Edits to a helical minibinder against a nuclear transport factor 2 family protein

A tyrosine on a β-strand lies at the centre of the modelled binding site on the target, a nuclear transport factor 2 family protein from Mycobacteriales. The starting minibinder had 64 residues and laid two helices across this tyrosine and the surrounding sheet. All structures and effects on binding described here were computed, not measured.

Target sequence: MTTYTSPADAATFAADVEAITNESRVDDLLALFAADAVAEWIMDGAYDKHEGIDAIRAASIELVSVCSELGLHVRKTVQCADAENVVLTWTGGFGGAQNQFGTEIWTLRDGLVVRQQMYSYLDVRHSDSPLASVRLLGVAPKVIASLVKYRWRNGTLRK

Starting binder: MTLEELEFIVEERIERNDEFAERILEFARKLGGDSPEFRAQVERQAELFRDFLEDLLEEIRRSR

The two are predicted to dock like this:
């Protein structure tokens, strides 16, 4: 069991997350998260927020499955870190391509991730894989419909 | 879902993308990790997302 408590641990954390990603180790990924963790994902403009381990599990299983089928391979590098936070950048792509990149912010408390933020460019607009585009749209519409309903009920106009 | 509802949602995502990029850069600056190279990467990513969403928004508006 690895404890991530310092900037030197950030490099170990990055290597572990890289390996978990490239080897599609979804159970090891989920083991990183606290039960009350929150994950925010922006992927090619789609926004999803997952509150709590049950939501993160469901979303992570789907994402890892798609990325595994498409042959995702990435290299993750520490951009900066402090005692509780690691900011990673990554590059890579599907099937040996090098057209994808992103930024991830991981916030840890007591050795577990309590907040993860992903800002990922998967290049679905120029992708040769229509499946990735369809899966992105399929996930987003339900979340989008819920956000529109919430805003109507609360009357906010800042959008 | 109607095209009008989708148009509204895409407009919201454009605003959220800009806000999220700013949050990332501010977060990194507080940790002492803000660099010209990192800022350029995040700004490029935000530009690519905005271009994609604006293209989608144009297609929606043309279809209404």
């Amino acid at each position: 069991m690895t404890t991530y408590t310092s900037p030197a641990d950030a490099a170990t954390f990055a290597a572990d997350v890289e390996a978990i990603t490239n080897e599609s180790r979804v159970d090891d990924l989920l083991a990183l998260f606290a039960a009350d963790a929150v994950a925010e994902w922006i992927m090619d403009g789609a926004y999803d927020k997952h509150e709590g381990i049950d939501a993160i599990r469901a979303a992570s299983i789907e994402l890892v499955s798609v990325c595994s089928e498409l042959g995702l391979h990435v290299r993750k590098t520490v951009q900066c870190a402090d005692a509780e936070n690691v900011v990673l950048t990554w590059t890579g792509g599907f099937g040996g391509a090098q057209n994808q990149f992103g930024t991830e912010i991981w916030t840890l408390r007591d050795g577990l991730v309590v907040r993860q933020q992903m800002y990922s460019y998967l290049d679905v607009r120029h992708s040769d894989s229509p499946l990735a585009s369809v899966r992105l749209l399929g996930v987003a519409p339900k979340v989008i419909a819920s956000l529109v309903k919430y805003r109507w009920r609360n009357g906010t106009l800042r959008k | 879902m109607t095209l009008e509802e989708l148009e509204f949602i895409v407009e919201e995502r454009i605003e959220r993308n800009d806000e999220f990029a700013e949050r990332i850069l501010e977060f990194a600056r507080k940790l002492g990790g803000d660099s010209p190279e990192f800022r350029a990467q995040v700004e490029r990513q935000a530009e690519l997302f905005r271009d994609f969403l604006e293209d989608l928004l144009e297609e929606i508006r043309r279809s209404r």

The tyrosine, target Y119, was contacted by binder N17, F20, A21 and I24 from the first helix and by Q45 and F49 from the second. Each round edited the current lead, initially the starting binder, and was compared with it. Edits always refer to binder positions.

Round 1 combined M1K, R13N and I24L, and predicted binding was essentially unchanged. N13 gave up the arginine's packing on target A46 and I144 for a hydrogen bond to the backbone of target Y47. L24 shifted from target Y119 to T103 and I105, while K1 only grazed target V143. These exchanges may have balanced out, and none was kept.

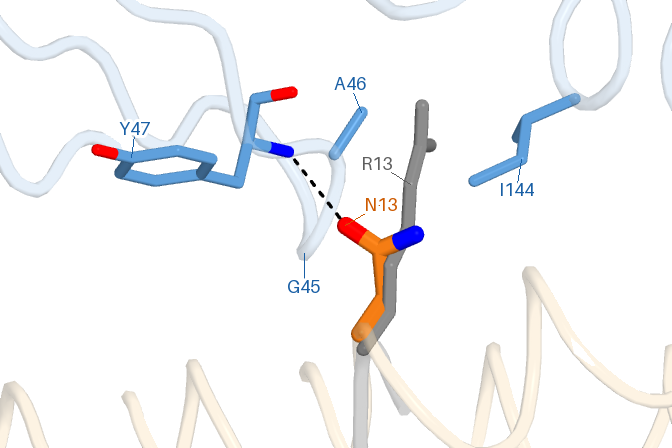
R13N near target A46, Y47 and I144, with the old binder laid onto the new pose (old side chain gray, new orange, target residues blue). These views use one predicted model apiece and draw its polar contacts as dashes; the text follows the consensus of the predictions, so the two can differ.

In round 2, F20H left predicted binding about the same. The smaller, more polar ring retained target I42 and touched Y47 but lost Q117 and Y119, and the salt bridge from binder R23 to target E40 disappeared. Phenylalanine was evidently not essential here, although it stayed in the lead.

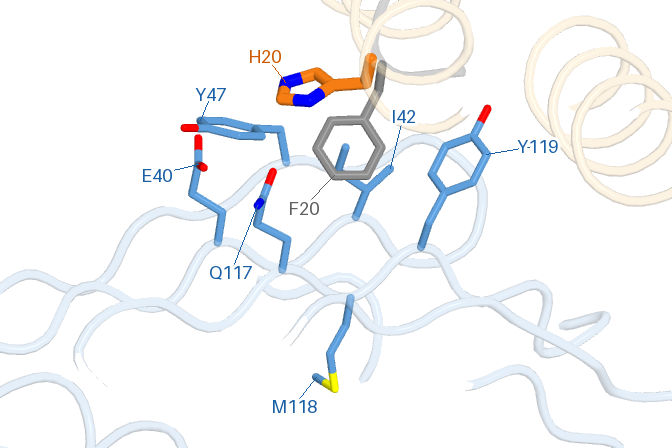
F20H with target I42, Y47, Q117 and Y119.

E12S, in round 3, also made no appreciable difference to predicted binding and was not adopted. Neither glutamate nor serine had a stable contact with the target from this first-helix position.

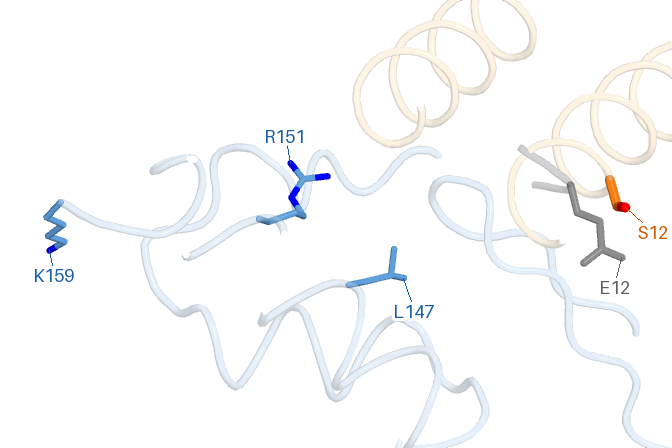
E12S with target L147, R151 and K159.

Round 4 introduced F20Y, F38H and F49V, which greatly reduced predicted binding. The variant could not be placed reliably on the target. In the lead, binder F38 covered target Q79, T89 and T103, and F49 lay against target I42, D44, G45 and Y119 to Y121. Altering three interface rings at once may have removed too much packing, but no single edit could be blamed.

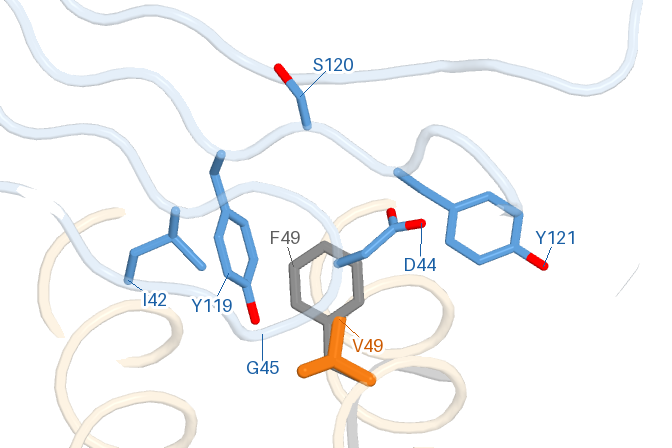
F49V near target D44, G45 and Y119 to Y121, with the variant laid onto the earlier pose.

Round 5 tested R13W alone, and predicted binding was greatly improved. Where arginine had rested on target A46 and I144, tryptophan packed on A46 and Y47 and hydrogen-bonded to the Y47 backbone. One helical turn along, binder N17 traded its hydrogen bond with target Y119 for one to the G45 backbone and gained packing on I42. Since asparagine at position 13 had bonded to the Y47 backbone without evident benefit, the broad, rigid indole surface probably made the difference. This variant became the current lead, despite losing the salt bridge between binder R23 and target E40.

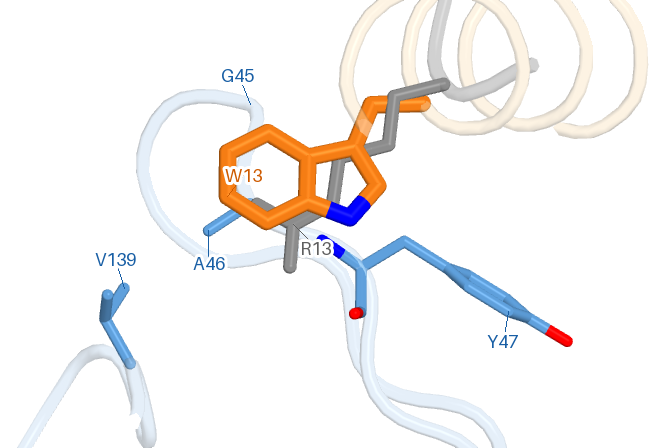
R13W with target G45, A46, Y47 and V139, the old binder laid onto the new pose.

With F20Y and L31S in round 6, predicted binding was reduced. Y20 kept most of the phenylalanine's packing and added hydrogen bonds to the side chain and backbone of target E40. At the end of the first helix, L31 had covered target C80, A81 and D82, whereas serine reached only C80. The lost nonpolar cover or the cost of burying a hydroxyl could have outweighed the new bonds. Both edits were discarded.

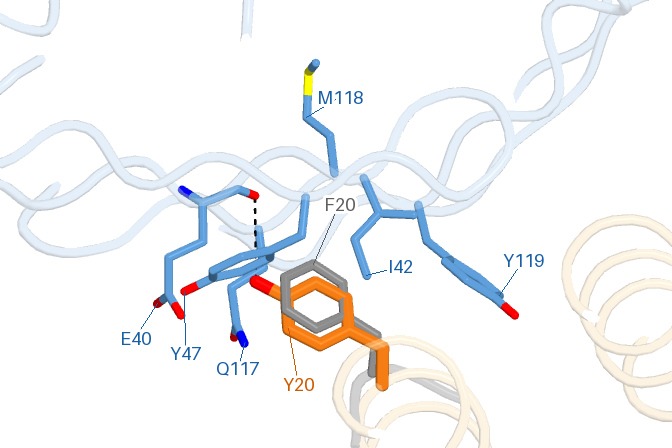
F20Y with target E40, I42, Y47, Q117 and Y119.

Round 7 paired F20M with Q41R and improved predicted binding. Methionine touched less of the target than phenylalanine had, but retained I42, Q117 and Y119, a patch that its flexible nonpolar chain may fit well. In the second helix, R41 preserved the glutamine's packing on target F101 and, with its longer reach, added a hydrogen bond to the backbone of target W90. Their contributions could not be separated, and both entered the lead.

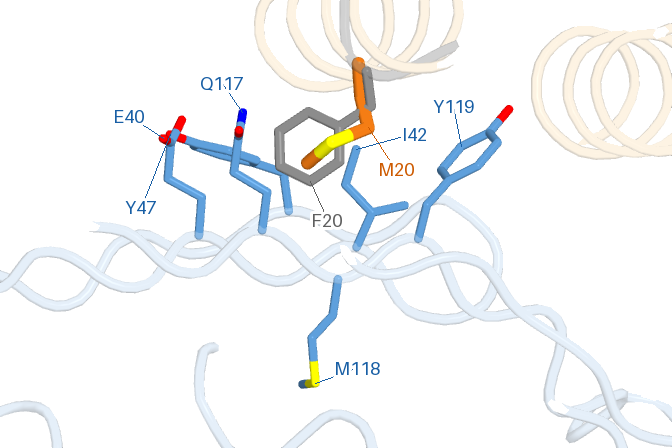
F20M with target I42, Q117 and Y119.

L3D and W13A followed in round 8, and predicted binding was sharply reduced. Alanine lost the tryptophan's contacts with target A46 and Y47 and hardly reached G45, while binder N17 reverted to bonding with target Y119. D3 largely gave up the leucine's packing on target Y150. The result agreed with an important role for W13, though the aspartate may have contributed.

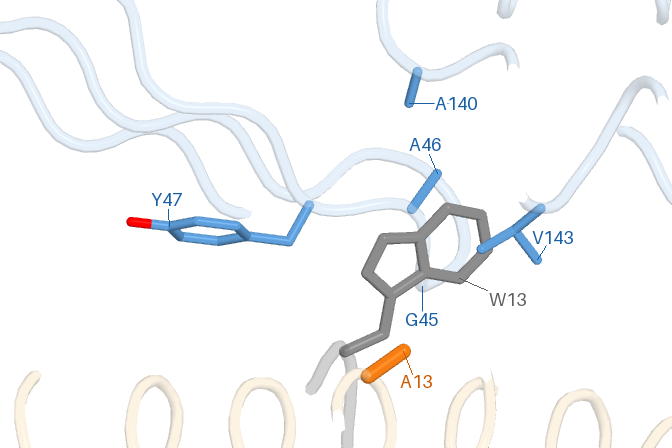
W13A with target G45, A46, Y47 and V143.

Round 9 brought R41H, L56F and S63P, with a large reduction in predicted binding. H41 still packed on target F101 but no longer bonded to the W90 backbone. F56 gained packing on target L147 and R151, and P63 lost the serine's faint touch on target N154. Binder Q45 also left target Y121, and binder A46 lost a backbone hydrogen bond with target Y119. The bulkier ring or the helix-breaking proline may have disturbed the second helix.

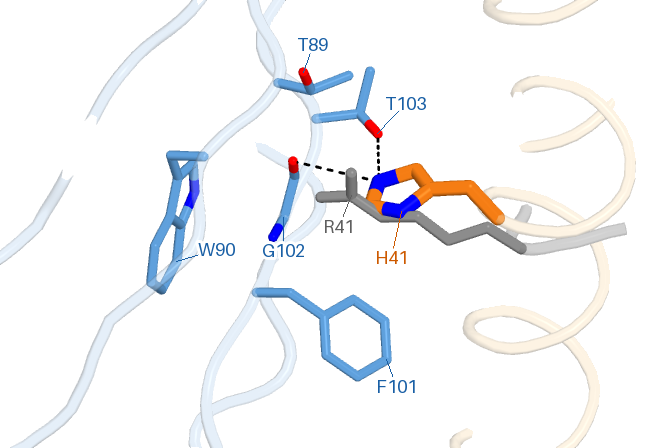
R41H with target T89, W90 and F101.

The single edit L53I, in round 10, greatly reduced predicted binding and left no dependable model of the complex. Binder L53 had packed on target G45, a loop residue with no side chain. Isoleucine has the same volume but branches closer to the backbone and is less favorable in helices, so it may have spoiled this close fit or the binder's own packing.

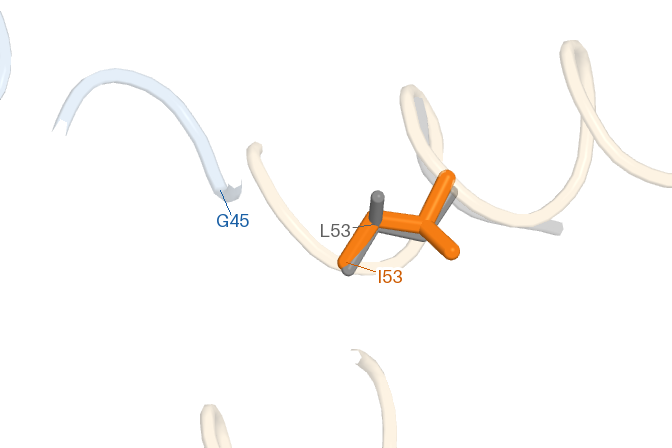
L53I near target G45, with the variant laid onto the earlier pose.

In round 11, A21L and E59L reduced predicted binding severely, again without a reliable placement. Binder A21 had sat against target Y119, and E59 had only brushed target R151. Leucine may have crowded the tyrosine, or the loss of an acid near the arginine may have mattered, but the known contacts did not settle the cause.

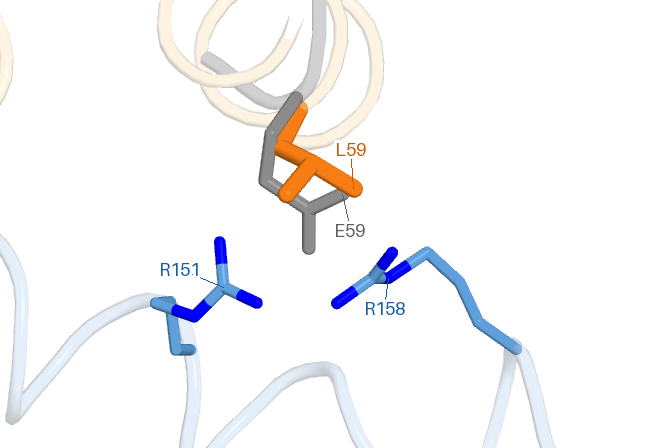
E59L near target R151 and R158, with the variant laid onto the earlier pose.

Round 12 combined L6Y, N17H and G33L, and predicted binding was heavily reduced. No trustworthy complex emerged. In the lead, L6 packed on target V143 and L147, N17 bonded to the target G45 backbone, and G33, in the loop between the helices, made a backbone hydrogen bond with target Q79. Each replacement was larger and could have crowded its site, and the turn may have needed glycine's flexibility.

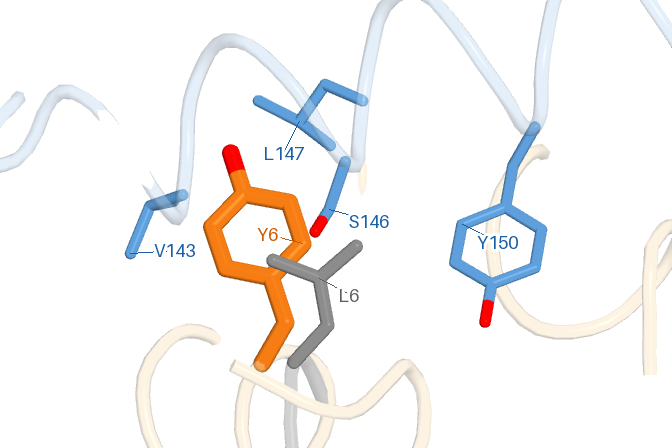
L6Y near target V143, L147 and Y150, with the variant laid onto the earlier pose.

After M20G and F49L in round 13, predicted binding was much reduced. Glycine lost target I42 and Q117 and scarcely touched Y119. L49 retained target D44, G45 and Y121 but also let go of I42 and Y119, as well as S120, and binder N17 lost its hold on target I42 and G45. Together the edits probably left the middle of the interface underfilled, and glycine may also have loosened the first helix.

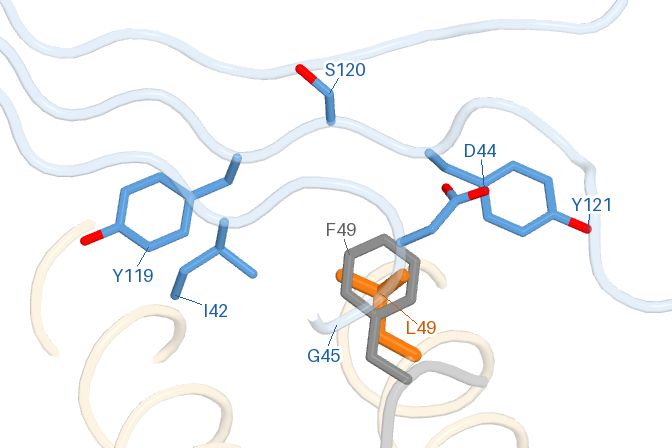
F49L with target I42, D44, G45 and Y119 to Y121.

Round 14 made the edits F38L and E59A, and greatly reduced predicted binding. The variant's position on the target was uncertain. Leucine may have covered target Q79, T89 and T103 less well than the flat phenylalanine ring. However, the round also removed the binder's glutamate near target R151, as round 11 had, so either edit could have been responsible.

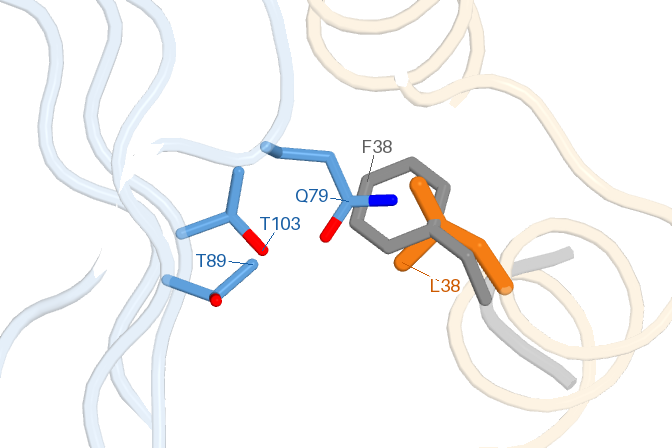
F38L near target Q79, T89 and T103, with the variant laid onto the earlier pose.

For M1L and W13K, in round 15, predicted binding was strongly reduced. Lysine kept a hydrogen bond to the target Y47 backbone but not the packing on A46 and Y47, and binder N17 again swung from target G45 to Y119. L1 lost the methionine's contacts with target K142 and V143. Although not isolated, the lysine edit suggested once more that a hydrogen bond could not stand in for the indole.

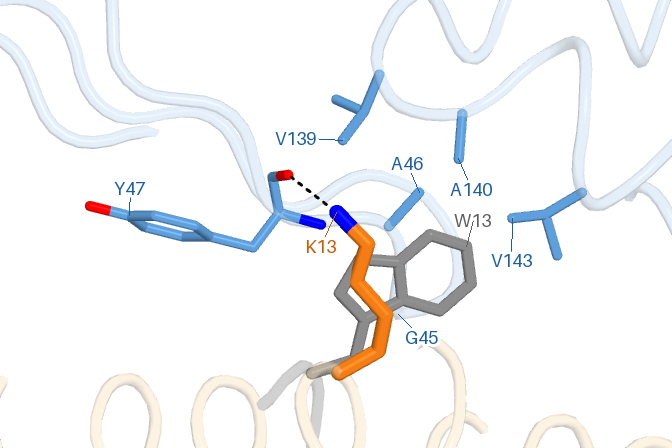
W13K with target G45, A46, Y47 and V143.

L6M and R23H left predicted binding effectively unchanged in round 16. M6 did not maintain the leucine's packing on target V143 and L147. H23 kept a hydrogen bond to target Q117 and lost packing on I105, but removed a positive charge from beside target R115. Relief of that repulsion may have offset the lost contacts, or these contacts may have mattered little. The lead was retained.

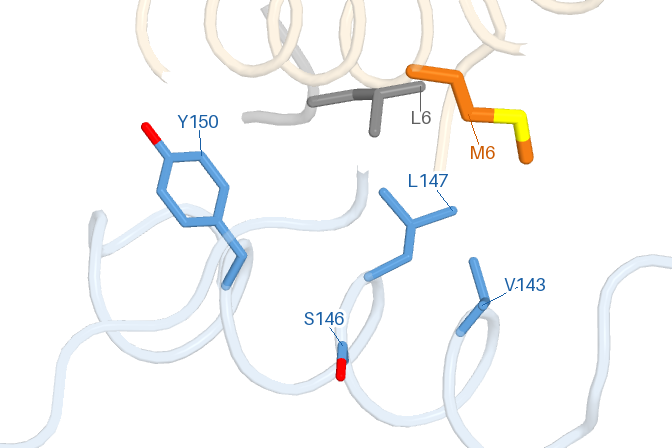
L6M with target V143, S146, L147 and Y150.

Round 17 tested A21Q and V42I, with little change in predicted binding. Q21 touched target Y119 more lightly than alanine had, while the extra carbon of binder I42 brought it into packing contact with the same tyrosine. Position 21 could therefore accept a longer side chain, at least in this pairing. Neither edit was carried forward.

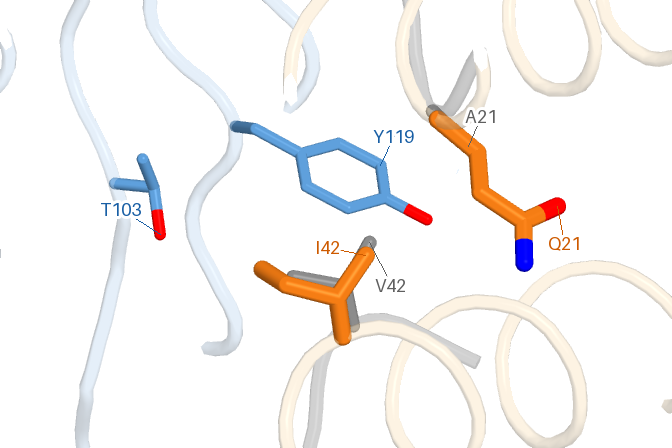
V42I and A21Q with target T103 and Y119.

Round 18 combined F27L, F49D and S63L, and predicted binding was improved. L27 preserved the phenylalanine's contacts with target N85, V87 and I105, and L63 only skimmed target Y150. D49 gave up packing on target I42 and Y119 to Y121, stayed against D44 and G45, and formed a salt bridge with target R125, despite the like charge of D44 nearby. Binder Q45 gained a hydrogen bond to the target S120 backbone. This loop-side position thus appeared able to use polar contacts in place of a large ring. No edit could be credited alone, and all three joined the lead.

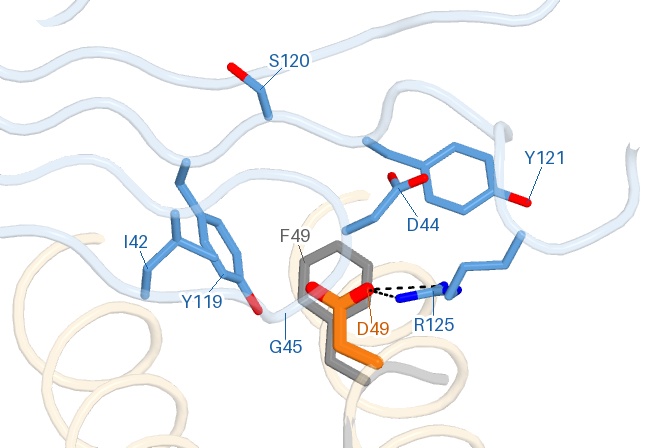
F49D with target D44, G45, Y119, Y121 and R125.

In round 19, D49N left predicted binding about where it was, and the aspartate was kept. Asparagine still packed on target D44 and G45 and bonded to the G45 backbone. The salt bridge with target R125 and the bond from binder Q45 to target S120 were lost, but so was the repulsion from D44. The salt bridge therefore seemed dispensable, and a small polar side chain sufficient.

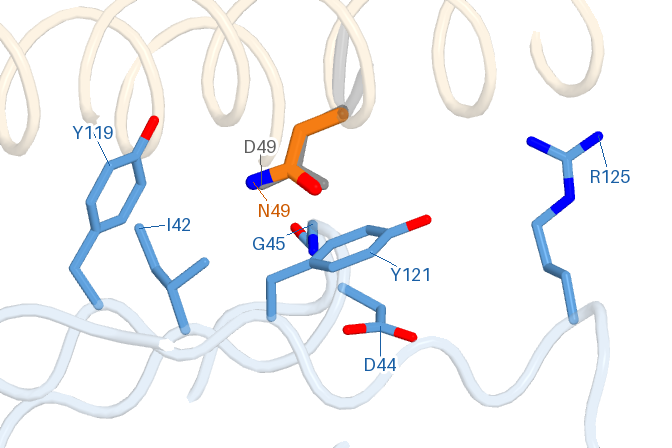
D49N with target D44, G45 and R125.

The best design was the round 18 variant, carrying R13W, F20M, F27L, Q41R, F49D and S63L. Its interface was modelled with confidence, and its predicted binding was greatly improved over the start. In that model, binder R41 hydrogen-bonded to target T89, and binder E59 formed a salt bridge with target R151.

Final binder: MTLEELEFIVEEWIERNDEMAERILELARKLGGDSPEFRARVERQAELDRDFLEDLLEEIRRLR

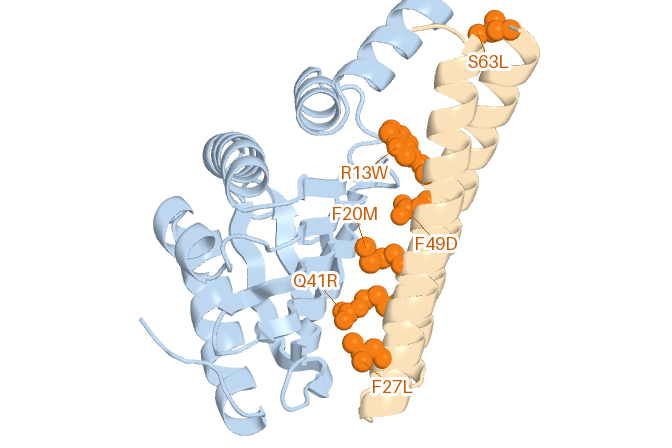
The final complex, with the target pale blue, the binder pale orange and side chains that differ from the start as orange spheres.

Overall, the predictions most clearly favored tryptophan at binder position 13, packed on target A46 and Y47, with binder N17 bonded to the neighboring G45 backbone. Edits to leucine's shape at position 53 also mattered, since isoleucine alone was strongly disfavored against target G45. On evidence from combined edits, the predictions favored methionine at 20 over target I42, Q117 and Y119, arginine at 41 beside target T89 and F101, and aspartate or asparagine at 49 against the target D44–G45 loop. Leucine was enough at 27, and binder Q45 kept the second helix bonded to the backbone of the central target strand.

The predictions argued against alanine or lysine at 13, glycine at 20 and serine at 31, and for caution in replacing binder G33, F38 or E59, although each of these was tested only alongside other edits. Added hydrogen bonds or bulk were not enough by themselves. The favored binder kept close packing over the target's sheet and beside Y47, and placed polar side chains where backbone groups or charged residues could meet them.